Q: What is the target? Its sequence is: MDDEEVLNALLTTARSVFDIGSLTPEDDLFALGATSVDAVRLVSALEADHGLILDMEVVFESGNFAEMAGKIVPAA

A: It is a phosphopantetheine attachment site protein from Micromonospora echinofusca, possibly one domain of a longer chain. Proteins of this family carry a phosphopantetheine arm on a serine. Every structure here, and every verdict of stronger or weaker binding, is computed rather than measured, so real binding remains unknown.

Q: Which part of it does the binder face? The binder is a nanobody, numbered sequentially along the chain, and it starts as: QVQLQESGGGLVQAGGSLRLSCAASEHISDDGILGWFRQAPGKEREFVAAILGLVDSTYYADSVKGRFTISRDNAKRTQYLQMSSLKPEDTAVYYCAASLNFARLRRPEDYDYWGQGTQVTVSS

Here is the predicted structure of the unmutated complex.
């Protein structure tokens, strides 16, 4: 997958997990008022639905979705 | 309103150990984020350690990794910072912190609740 496809997969997954219709690459989990449970759900759903791996540590250190997407890798 | 109170600070010789405690006035969610920060004179408050309650994972600043251990006892509403192999550069006021929501672990501004701090002084 190219970088745009990865970012789109992440945003699609996030919209579903957080039940939010509109998200941009510049949005972040803190500003969204997300919970730690929502962050874990995002990681799990991204792998389950798209076969993409996002480390939990990256989620809890990243600023926004664009930054997170840059650290996603395909599952083996 | 949650109130946090640190205890266990004091004067210790380099190479020594201290255990800090942080008690909460009421239950903080088992899935919350618990953290420790410190501030030396003339410096900004810096991240020391955190627990992600949901997955019970721990994270540490590079400067303390291998020497400090964060833990918690939910039944006592208390978190702990075990400090070993202390160095003079560990001298600071140590603050416990907690968030019920998502927080970027190393960002003090993301945490909802703070203690008043406890002084740790490490003599050379």
């Amino acid at each position: 997958m190219d970088d745009e496809e990865v970012l789109n997969a992440l945003l699609t997954t996030a919209r579903s997990v957080f039940d939010i219709g509109s998200l941009t690459p510049e949005d972040d989990l803190f500003a969204l008022g997300a919970t730690s449970v929502d962050a874990v759900r995002l990681v799990s759903a991204l792998e389950a639905d798209h076969g993409l791996i996002l480390d939990m540590e990256v989620v809890f250190e990243s600023g926004n979705f664009a930054e997170m997407a840059g650290k996603i890798v395909p599952a083996a | 309103q949650v109130q946090l109170q640190e205890s266990g600070g004091g004067l210790v010789q380099a190479g020594g150990s201290l255990r800090l405690s942080c008690a909460a006035s009421e239950h903080i969610s088992d899935d919350g984020i618990l953290g420790w920060f410190r501030q030396a004179p003339g410096k900004e408050r810096e991240f020391v350690a955190a627990i992600l309650g949901l997955v019970d994972s721990t994270y540490y600043a590079d400067s303390v990794k291998g020497r400090f251990t964060i833990s918690r006892d939910n039944a006592k509403r208390t978190q702990y910072l075990q400090m070993s192999s202390l160095k003079p550069e560990d001298t600071a006021v140590y603050y416990c912190a907690a968030s019920l929501n998502f927080a970027r672990l190393r960002r003090p501004e993301d945490y909802d609740y703070w203690g008043q701090g406890t002084q740790v002084t490490v003599s050379s």

A: The site combines helices and loops. Its nonpolar part includes the target's Leu29, Phe30, Val37, Ala39, Val40, Met56, Val59 and Phe60; Ser36 sits among them, and Asp28, Glu57 and Glu61 add negative charge. In the starting model, Phe102 in CDR3 reaches deepest into the nonpolar patch, Arg106 forms a salt bridge with Glu61, and CDR1 and CDR2 add contacts around Phe60, Val37, Val40 and Glu57.

Q: Take CDR2 first. What does Leu52→Asp do?

A: Predicted binding is far weaker, and the current lead stays as it is. Leu52 rests against the target's Phe60. With Asp52 the model no longer places the binder reliably, so no new contacts can be read. A likely reason is that a charged side chain is a poor partner for a nonpolar ring.

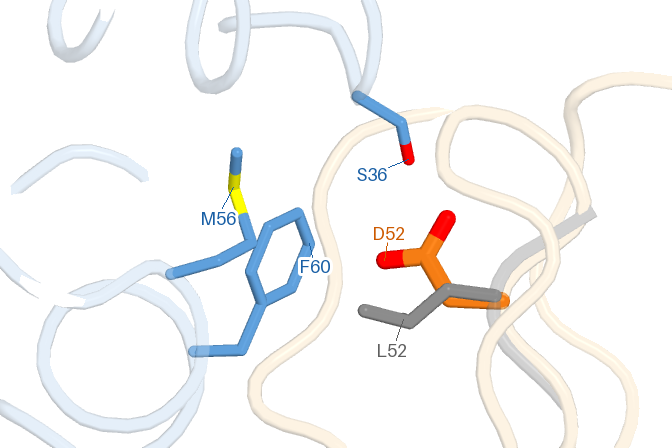
Leu52→Asp, laid onto the earlier design's pose, with the old side chain in gray, the new one in orange and the target's Ser36, Met56 and Phe60 in blue. Dashes in these pictures mark polar contacts in a single prediction; the text goes by what most predictions agree on, which may be fewer bonds.

Q: And in CDR1, Asp31→Asn?

A: This candidate scores below the current lead and is not kept. Asp31 makes only light contact with the target's Ser36 and Val37, and the model of the Asn31 version is not reliable enough to show what replaces it. The substitution removes a negative charge at similar size, but the contacts don't explain the drop.

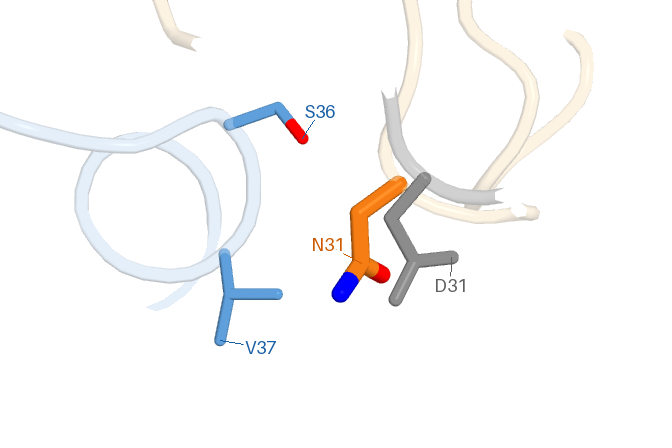
Asp31→Asn beside the target's Ser36 and Val37.

Q: Two CDR3 substitutions come next, made together: Phe102→Tyr and Arg104→Asp. How do they fare?

A: The pair is predicted to weaken binding greatly, so both are dropped. Phe102 touches seven target residues, among them Leu29, Phe30, Ala39 and Phe60, and its backbone hydrogen-bonds to the backbone of Ala34. Arg104 lies against Phe30. The variant has no dependable pose. Tyr adds a polar group in a nonpolar setting and Asp reverses a charge; either could be responsible, and the pair cannot say which.

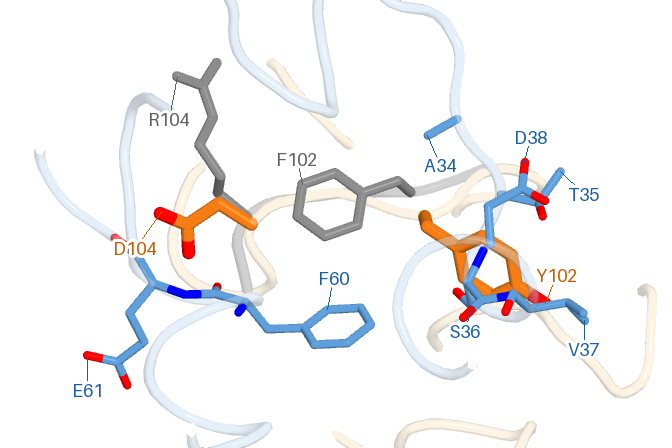
Phe102→Tyr and Arg104→Asp, laid onto the earlier design's pose, near the target's Ala34, Thr35, Ser36, Val37, Asp38, Phe60 and Glu61.

Q: What about a gentle trim in CDR1, Ile33→Val?

A: Predicted binding is weaker, though not drastically, and Ile33 stays. It contacts the target's Phe60, while the Val33 model is too uncertain to give contacts. Val is slightly smaller, so it probably offers that ring less nonpolar surface.

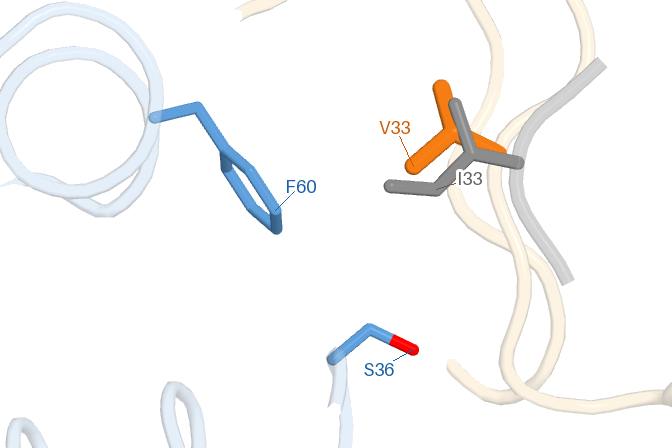
Ile33→Val beside the target's Ser36 and Phe60.

Q: Back to position 52, now with Leu52→Phe?

A: Predicted binding is stronger, and Phe52 joins the current lead. Leu52 touches only Phe60; Phe52 reaches Ser36, Val40, Met56 and Phe60. Around it, Asp31's backbone gains a hydrogen bond to Ser36, Tyr59 also meets Phe60, and Phe102 also meets Ser36. There are losses too: the backbone hydrogen bonds from Phe102 to Ala34 and from Leu105 to Phe60, and Asp110's contact with Phe30. The larger nonpolar side chain plausibly outweighs them.

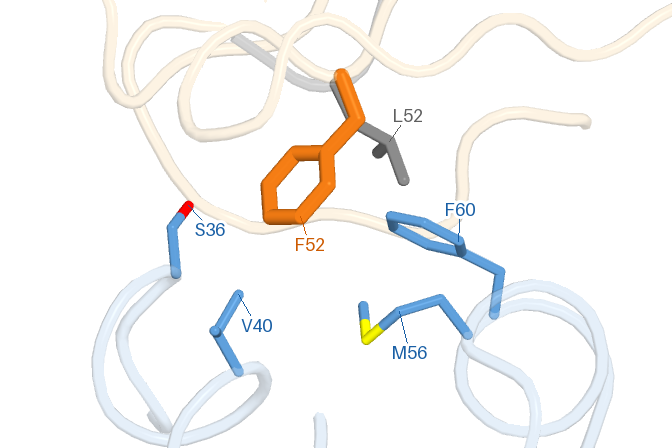
Leu52→Phe among the target's Ser36, Val40, Met56 and Phe60.

Q: With Phe52 in place, what does Tyr59→Asn do at the end of CDR2?

A: It scores far below the current lead and is rejected. Tyr59 lies against the target's Glu57 and Phe60, and the Asn59 variant has no trustworthy pose. Asn is smaller and has no aromatic ring, which probably leaves Phe60 less well covered.

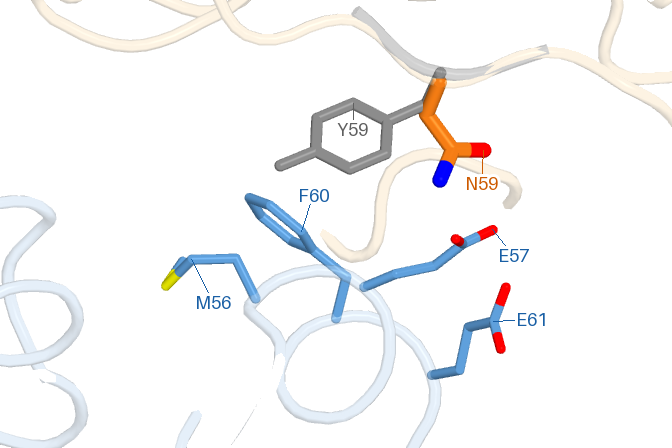
Tyr59→Asn, laid onto the earlier design's pose, near the target's Met56, Glu57, Phe60 and Glu61.

Q: Next is a pair spanning two loops, Ile33→Glu in CDR1 and Arg106→Asn in CDR3. What is the result?

A: The two are predicted to weaken binding severely, and neither is kept. Ile33 contacts Phe60, and Arg106 forms salt bridges with both Glu57 and Glu61 of the target. No reliable interface is modelled afterwards. One substitution places a charge by a nonpolar ring and the other removes a charge facing two acids; their shares can't be separated.

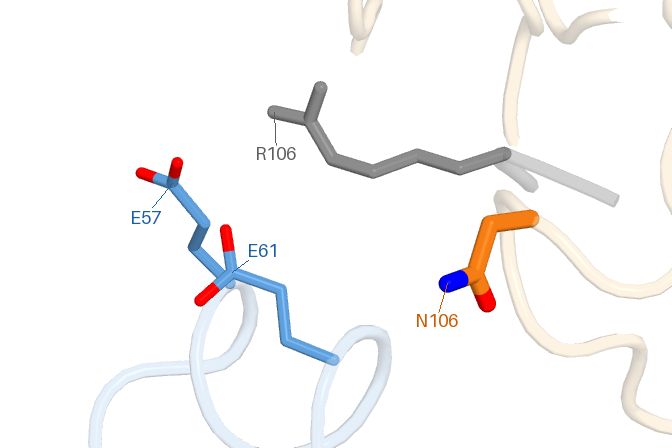
Arg106→Asn beside the target's Glu57 and Glu61.

Q: Glu57 is acidic, so how does Tyr59→Arg do?

A: Much worse than the current lead, by prediction, so Tyr59 remains. It touches Glu57 and Phe60, whereas Arg59 comes with no pose worth reading. A positive charge near Glu57 looks attractive on paper, yet it doesn't appear to make up for the lost aromatic ring.

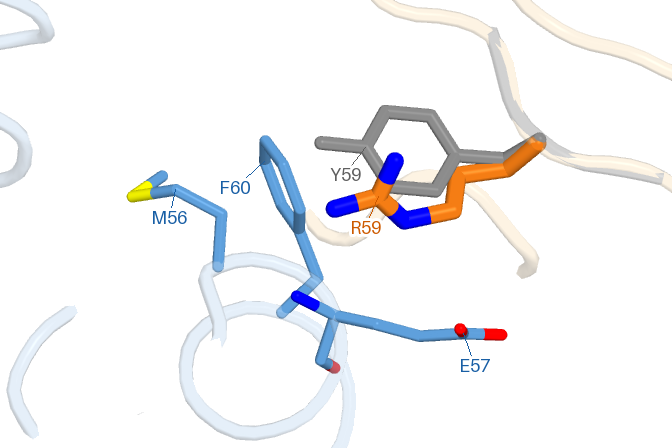
Tyr59→Arg, laid onto the earlier design's pose, near the target's Met56, Glu57 and Phe60.

Q: What happens in CDR3 when Leu105→Ala and Arg106→Ser are combined?

A: Predicted binding falls a long way, and the current lead is unchanged. Leu105 contacts Phe60, and Arg106 bridges Glu57 and Glu61. The model loses its confident placement. Ala has less nonpolar surface and Ser carries no charge, so both changes may contribute, but the result belongs to the pair.

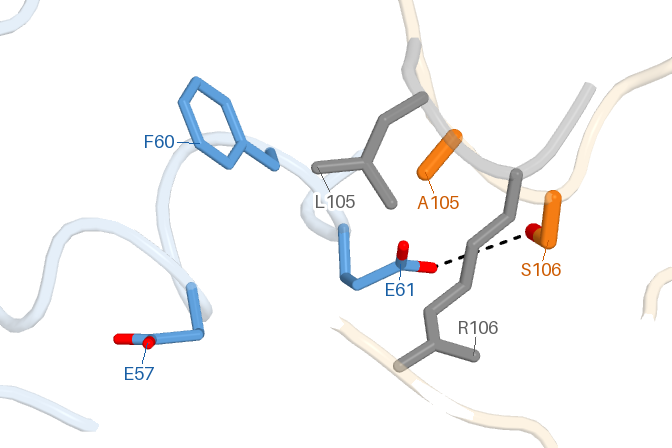
Leu105→Ala and Arg106→Ser near the target's Glu57, Phe60 and Glu61.

Q: Suppose Phe52→Leu is paired with Arg106→Lys, which keeps the positive charge?

A: This candidate scores far below the current lead, and both substitutions are discarded. Phe52 covers Ser36, Val40, Met56 and Phe60, and Arg106 holds its two salt bridges; the variant shows no dependable contacts. Leu52 alone would simply restore the starting design, which trails by a smaller margin. Lys106 therefore probably adds to the loss, suggesting that charge alone doesn't replace Arg here.

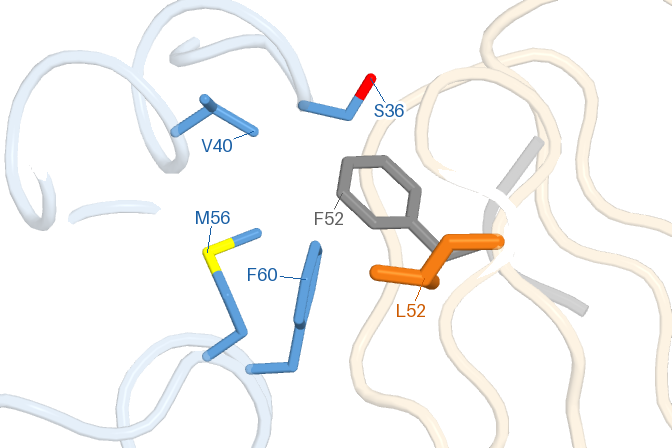
Phe52→Leu among the target's Ser36, Val40, Met56 and Phe60.

Q: Now two conservative substitutions: Leu54→Ile in CDR2 and Asp110→Glu in CDR3. What do they do?

A: Together they are predicted to strengthen binding, and both are carried forward. The contacts barely hint at why. Leu54 touches Ser36, Val37 and Val40, while Ile54 keeps only the first two. Position 110 has no steady target contact before or after. Elsewhere, Arg104's side chain gains a hydrogen bond to the backbone of Ser62, which may help. Neither substitution can claim the gain alone.

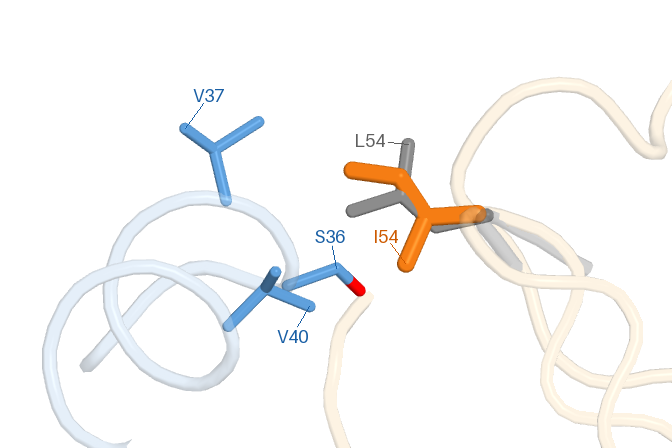
Leu54→Ile beside the target's Ser36, Val37 and Val40.

Q: How about Ile33→Thr with Phe52→His?

A: Predicted binding is far weaker, so Ile33 and Phe52 stay. In this lead Ile33 only grazes Phe60, while Phe52 still covers Ser36, Val40, Met56 and Phe60. The altered version can't be placed with confidence. Both replacements are more polar, which plausibly suits this nonpolar area poorly. His is aromatic too, so a ring alone may not be enough at position 52.

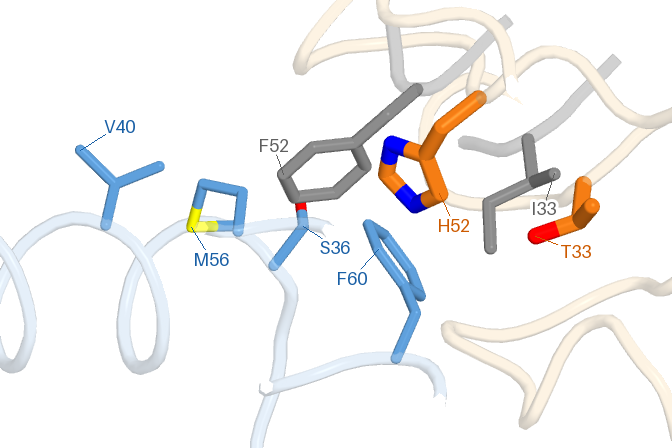
Phe52→His and Ile33→Thr near the target's Ser36, Val40, Met56 and Phe60.

Q: What if Ile54→Leu is joined by Arg104→Tyr?

A: The pair scores far below the current lead and is not adopted. Ile54 touches Ser36 and Val37. Arg104 does more: a salt bridge with Asp28, contact with Phe30, and a side-chain hydrogen bond to the backbone of Ser62. None of this can be traced in the variant, whose pose is unreliable. Tyr cannot supply Arg's positive charge, a likely part of the loss, though Leu54 is also present.

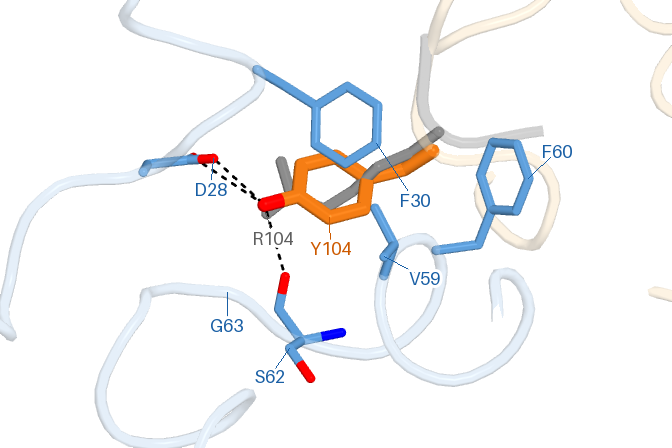
Arg104→Tyr near the target's Asp28, Phe30, Val59, Phe60, Ser62 and Gly63.

Q: And Tyr59→Lys together with Phe102→Asn?

A: A large drop is predicted, and both original residues are retained. Tyr59 meets Glu57 and Phe60; Phe102 meets Leu29, Phe30, Ala34, Thr35, Ser36, Ala39, Met56 and Phe60. The variant yields no credible interface. Two aromatic rings disappear at once, and polar Asn is probably a poor match for Phe102's largely nonpolar surroundings.

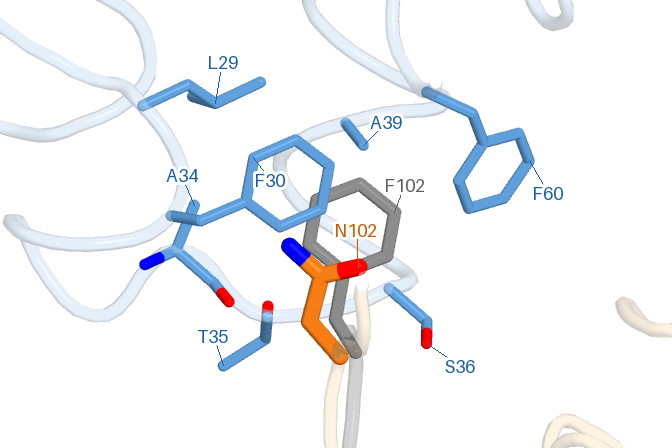
Phe102→Asn, laid onto the earlier design's pose, near the target's Leu29, Phe30, Ala34, Thr35, Ser36, Ala39 and Phe60.

Q: Both CDR2 positions now go to Leu, as Phe52→Leu and Ile54→Leu. What follows?

A: Predicted binding is weaker, by a plain rather than a large margin, and the current lead stands. This time the pose is readable. Leu52 keeps only Phe60 of Phe52's four contacts, and Leu54 just brushes Ser36. Val55 moves from Val40 to Ser36, Phe102 loses Leu29, and Asp31 hydrogen-bonds to Ser36 through its side chain instead of its backbone. Tyr59 gains Met56. The smaller side chain at 52 probably explains some of the lost coverage.

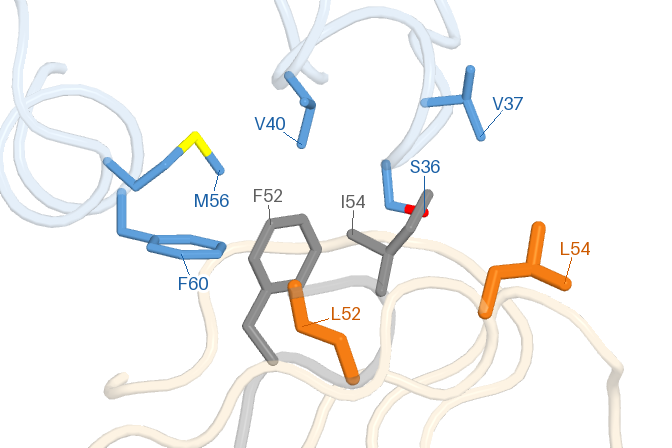
Phe52→Leu and Ile54→Leu near the target's Ser36, Val37, Val40, Met56 and Phe60.

Q: Does Asp31→Asn behave differently in this lead?

A: It scores about level with the current lead, so Asp31 stays for now. The backbone of residue 31 hydrogen-bonds to Ser36 before and after. Because that bond comes from the backbone, it can plausibly survive the side-chain change.

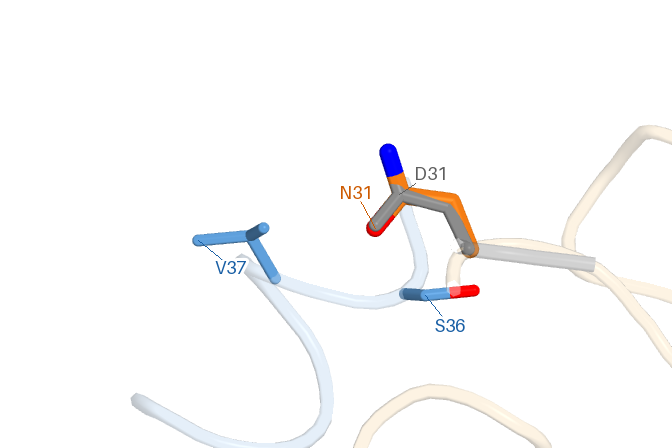
Asp31→Asn beside the target's Ser36 and Val37.

Q: What about a bigger ring, Phe52→Trp, along with Leu105→Met?

A: The combination is predicted to weaken binding, and it is set aside. Yet Trp52 keeps all of Phe52's contacts and adds Ala39 and a side-chain hydrogen bond to Ser36. Met105 still meets Phe60, Ile33 touches Phe60 again, and Asp31's side chain gains hydrogen bonds to Ser36. The only listed loss is Val55's contact with Val40. The contacts don't account for the result, a reminder that more of them need not mean stronger predicted binding.

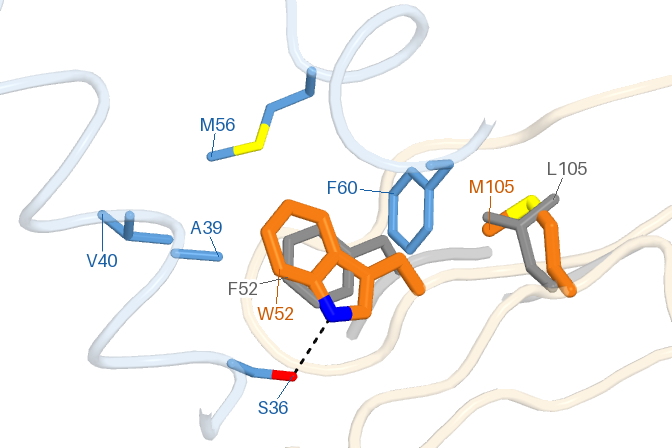
Phe52→Trp and Leu105→Met near the target's Ser36, Ala39, Val40, Met56 and Phe60.

Q: Finally, Asp31→Asn returns, now with Gly53→Leu in CDR2. How does that pair do?

A: Predicted binding is stronger, and both substitutions enter the lead. Asn31 keeps its backbone hydrogen bond to Ser36. Neither Gly53 nor Leu53 makes steady contact with the target; the one new contact is Arg106 against Glu61, beside their salt bridge. Since Asn31 alone changes little, the gain seems to need Leu53, alone or in combination, but the contacts don't show how.

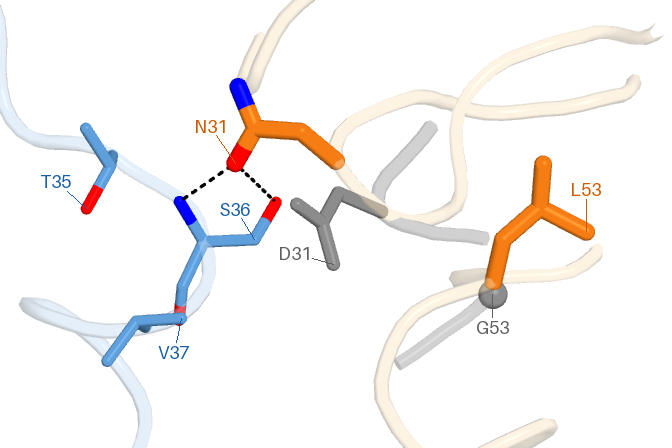
Asp31→Asn and Gly53→Leu near the target's Thr35, Ser36 and Val37.

Q: Which design ends up best overall?

A: It is this last one, with Asn31, Phe52, Leu53, Ile54 and Glu110, and its predicted binding is far stronger than the starting design's. Its sequence is: QVQLQESGGGLVQAGGSLRLSCAASEHISDNGILGWFRQAPGKEREFVAAIFLIVDSTYYADSVKGRFTISRDNAKRTQYLQMSSLKPEDTAVYYCAASLNFARLRRPEEYDYWGQGTQVTVSS

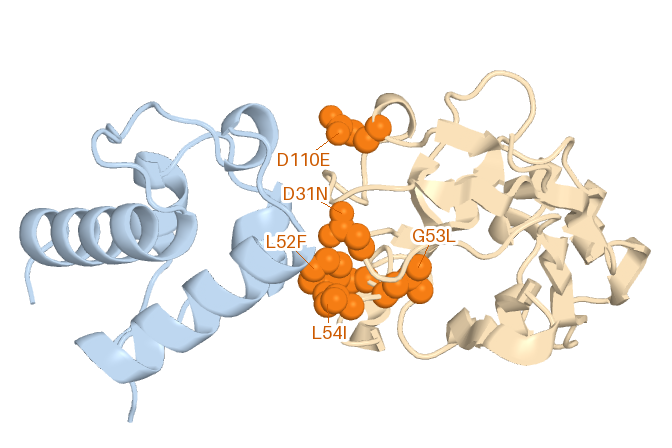
The whole final complex, with the target in pale blue, the binder in pale orange and the side chains that differ from the start as orange spheres.

Q: What, then, does this target want from a binder?

A: The predictions favor a nonpolar, largely aromatic core bordered by positive charge. At position 52, Phe does best: Leu covers less, Asp does far worse, and His and Trp also lose, though each was tested with a partner. Phe102 fills the broadest nonpolar contact, and neither Tyr nor Asn replaced it successfully, again in pairs. Tyr59 is the clearest case for keeping a ring against Phe60 and Glu57, since Asn and Arg each fail alone.

For charge, the predictions favor Arg106 facing Glu57 and Glu61, and Arg104 facing Asp28. Every replacement at either position fell far behind, but always alongside another substitution. Ile33 and Leu105 are best left nonpolar; even Val at 33 costs something, while the evidence at 105 comes only from pairs.

Other lessons are softer. Ile54 arrived with Glu110, so their credit is shared. Asn31 was worse in the starting design but neutral later, which shows that a substitution's effect can depend on its background. Leu53 seems to help without touching the target. What the predictions disfavor most consistently is polar or charged side chains against Phe60 and its nonpolar neighbors, and the loss of Arg where the target is acidic.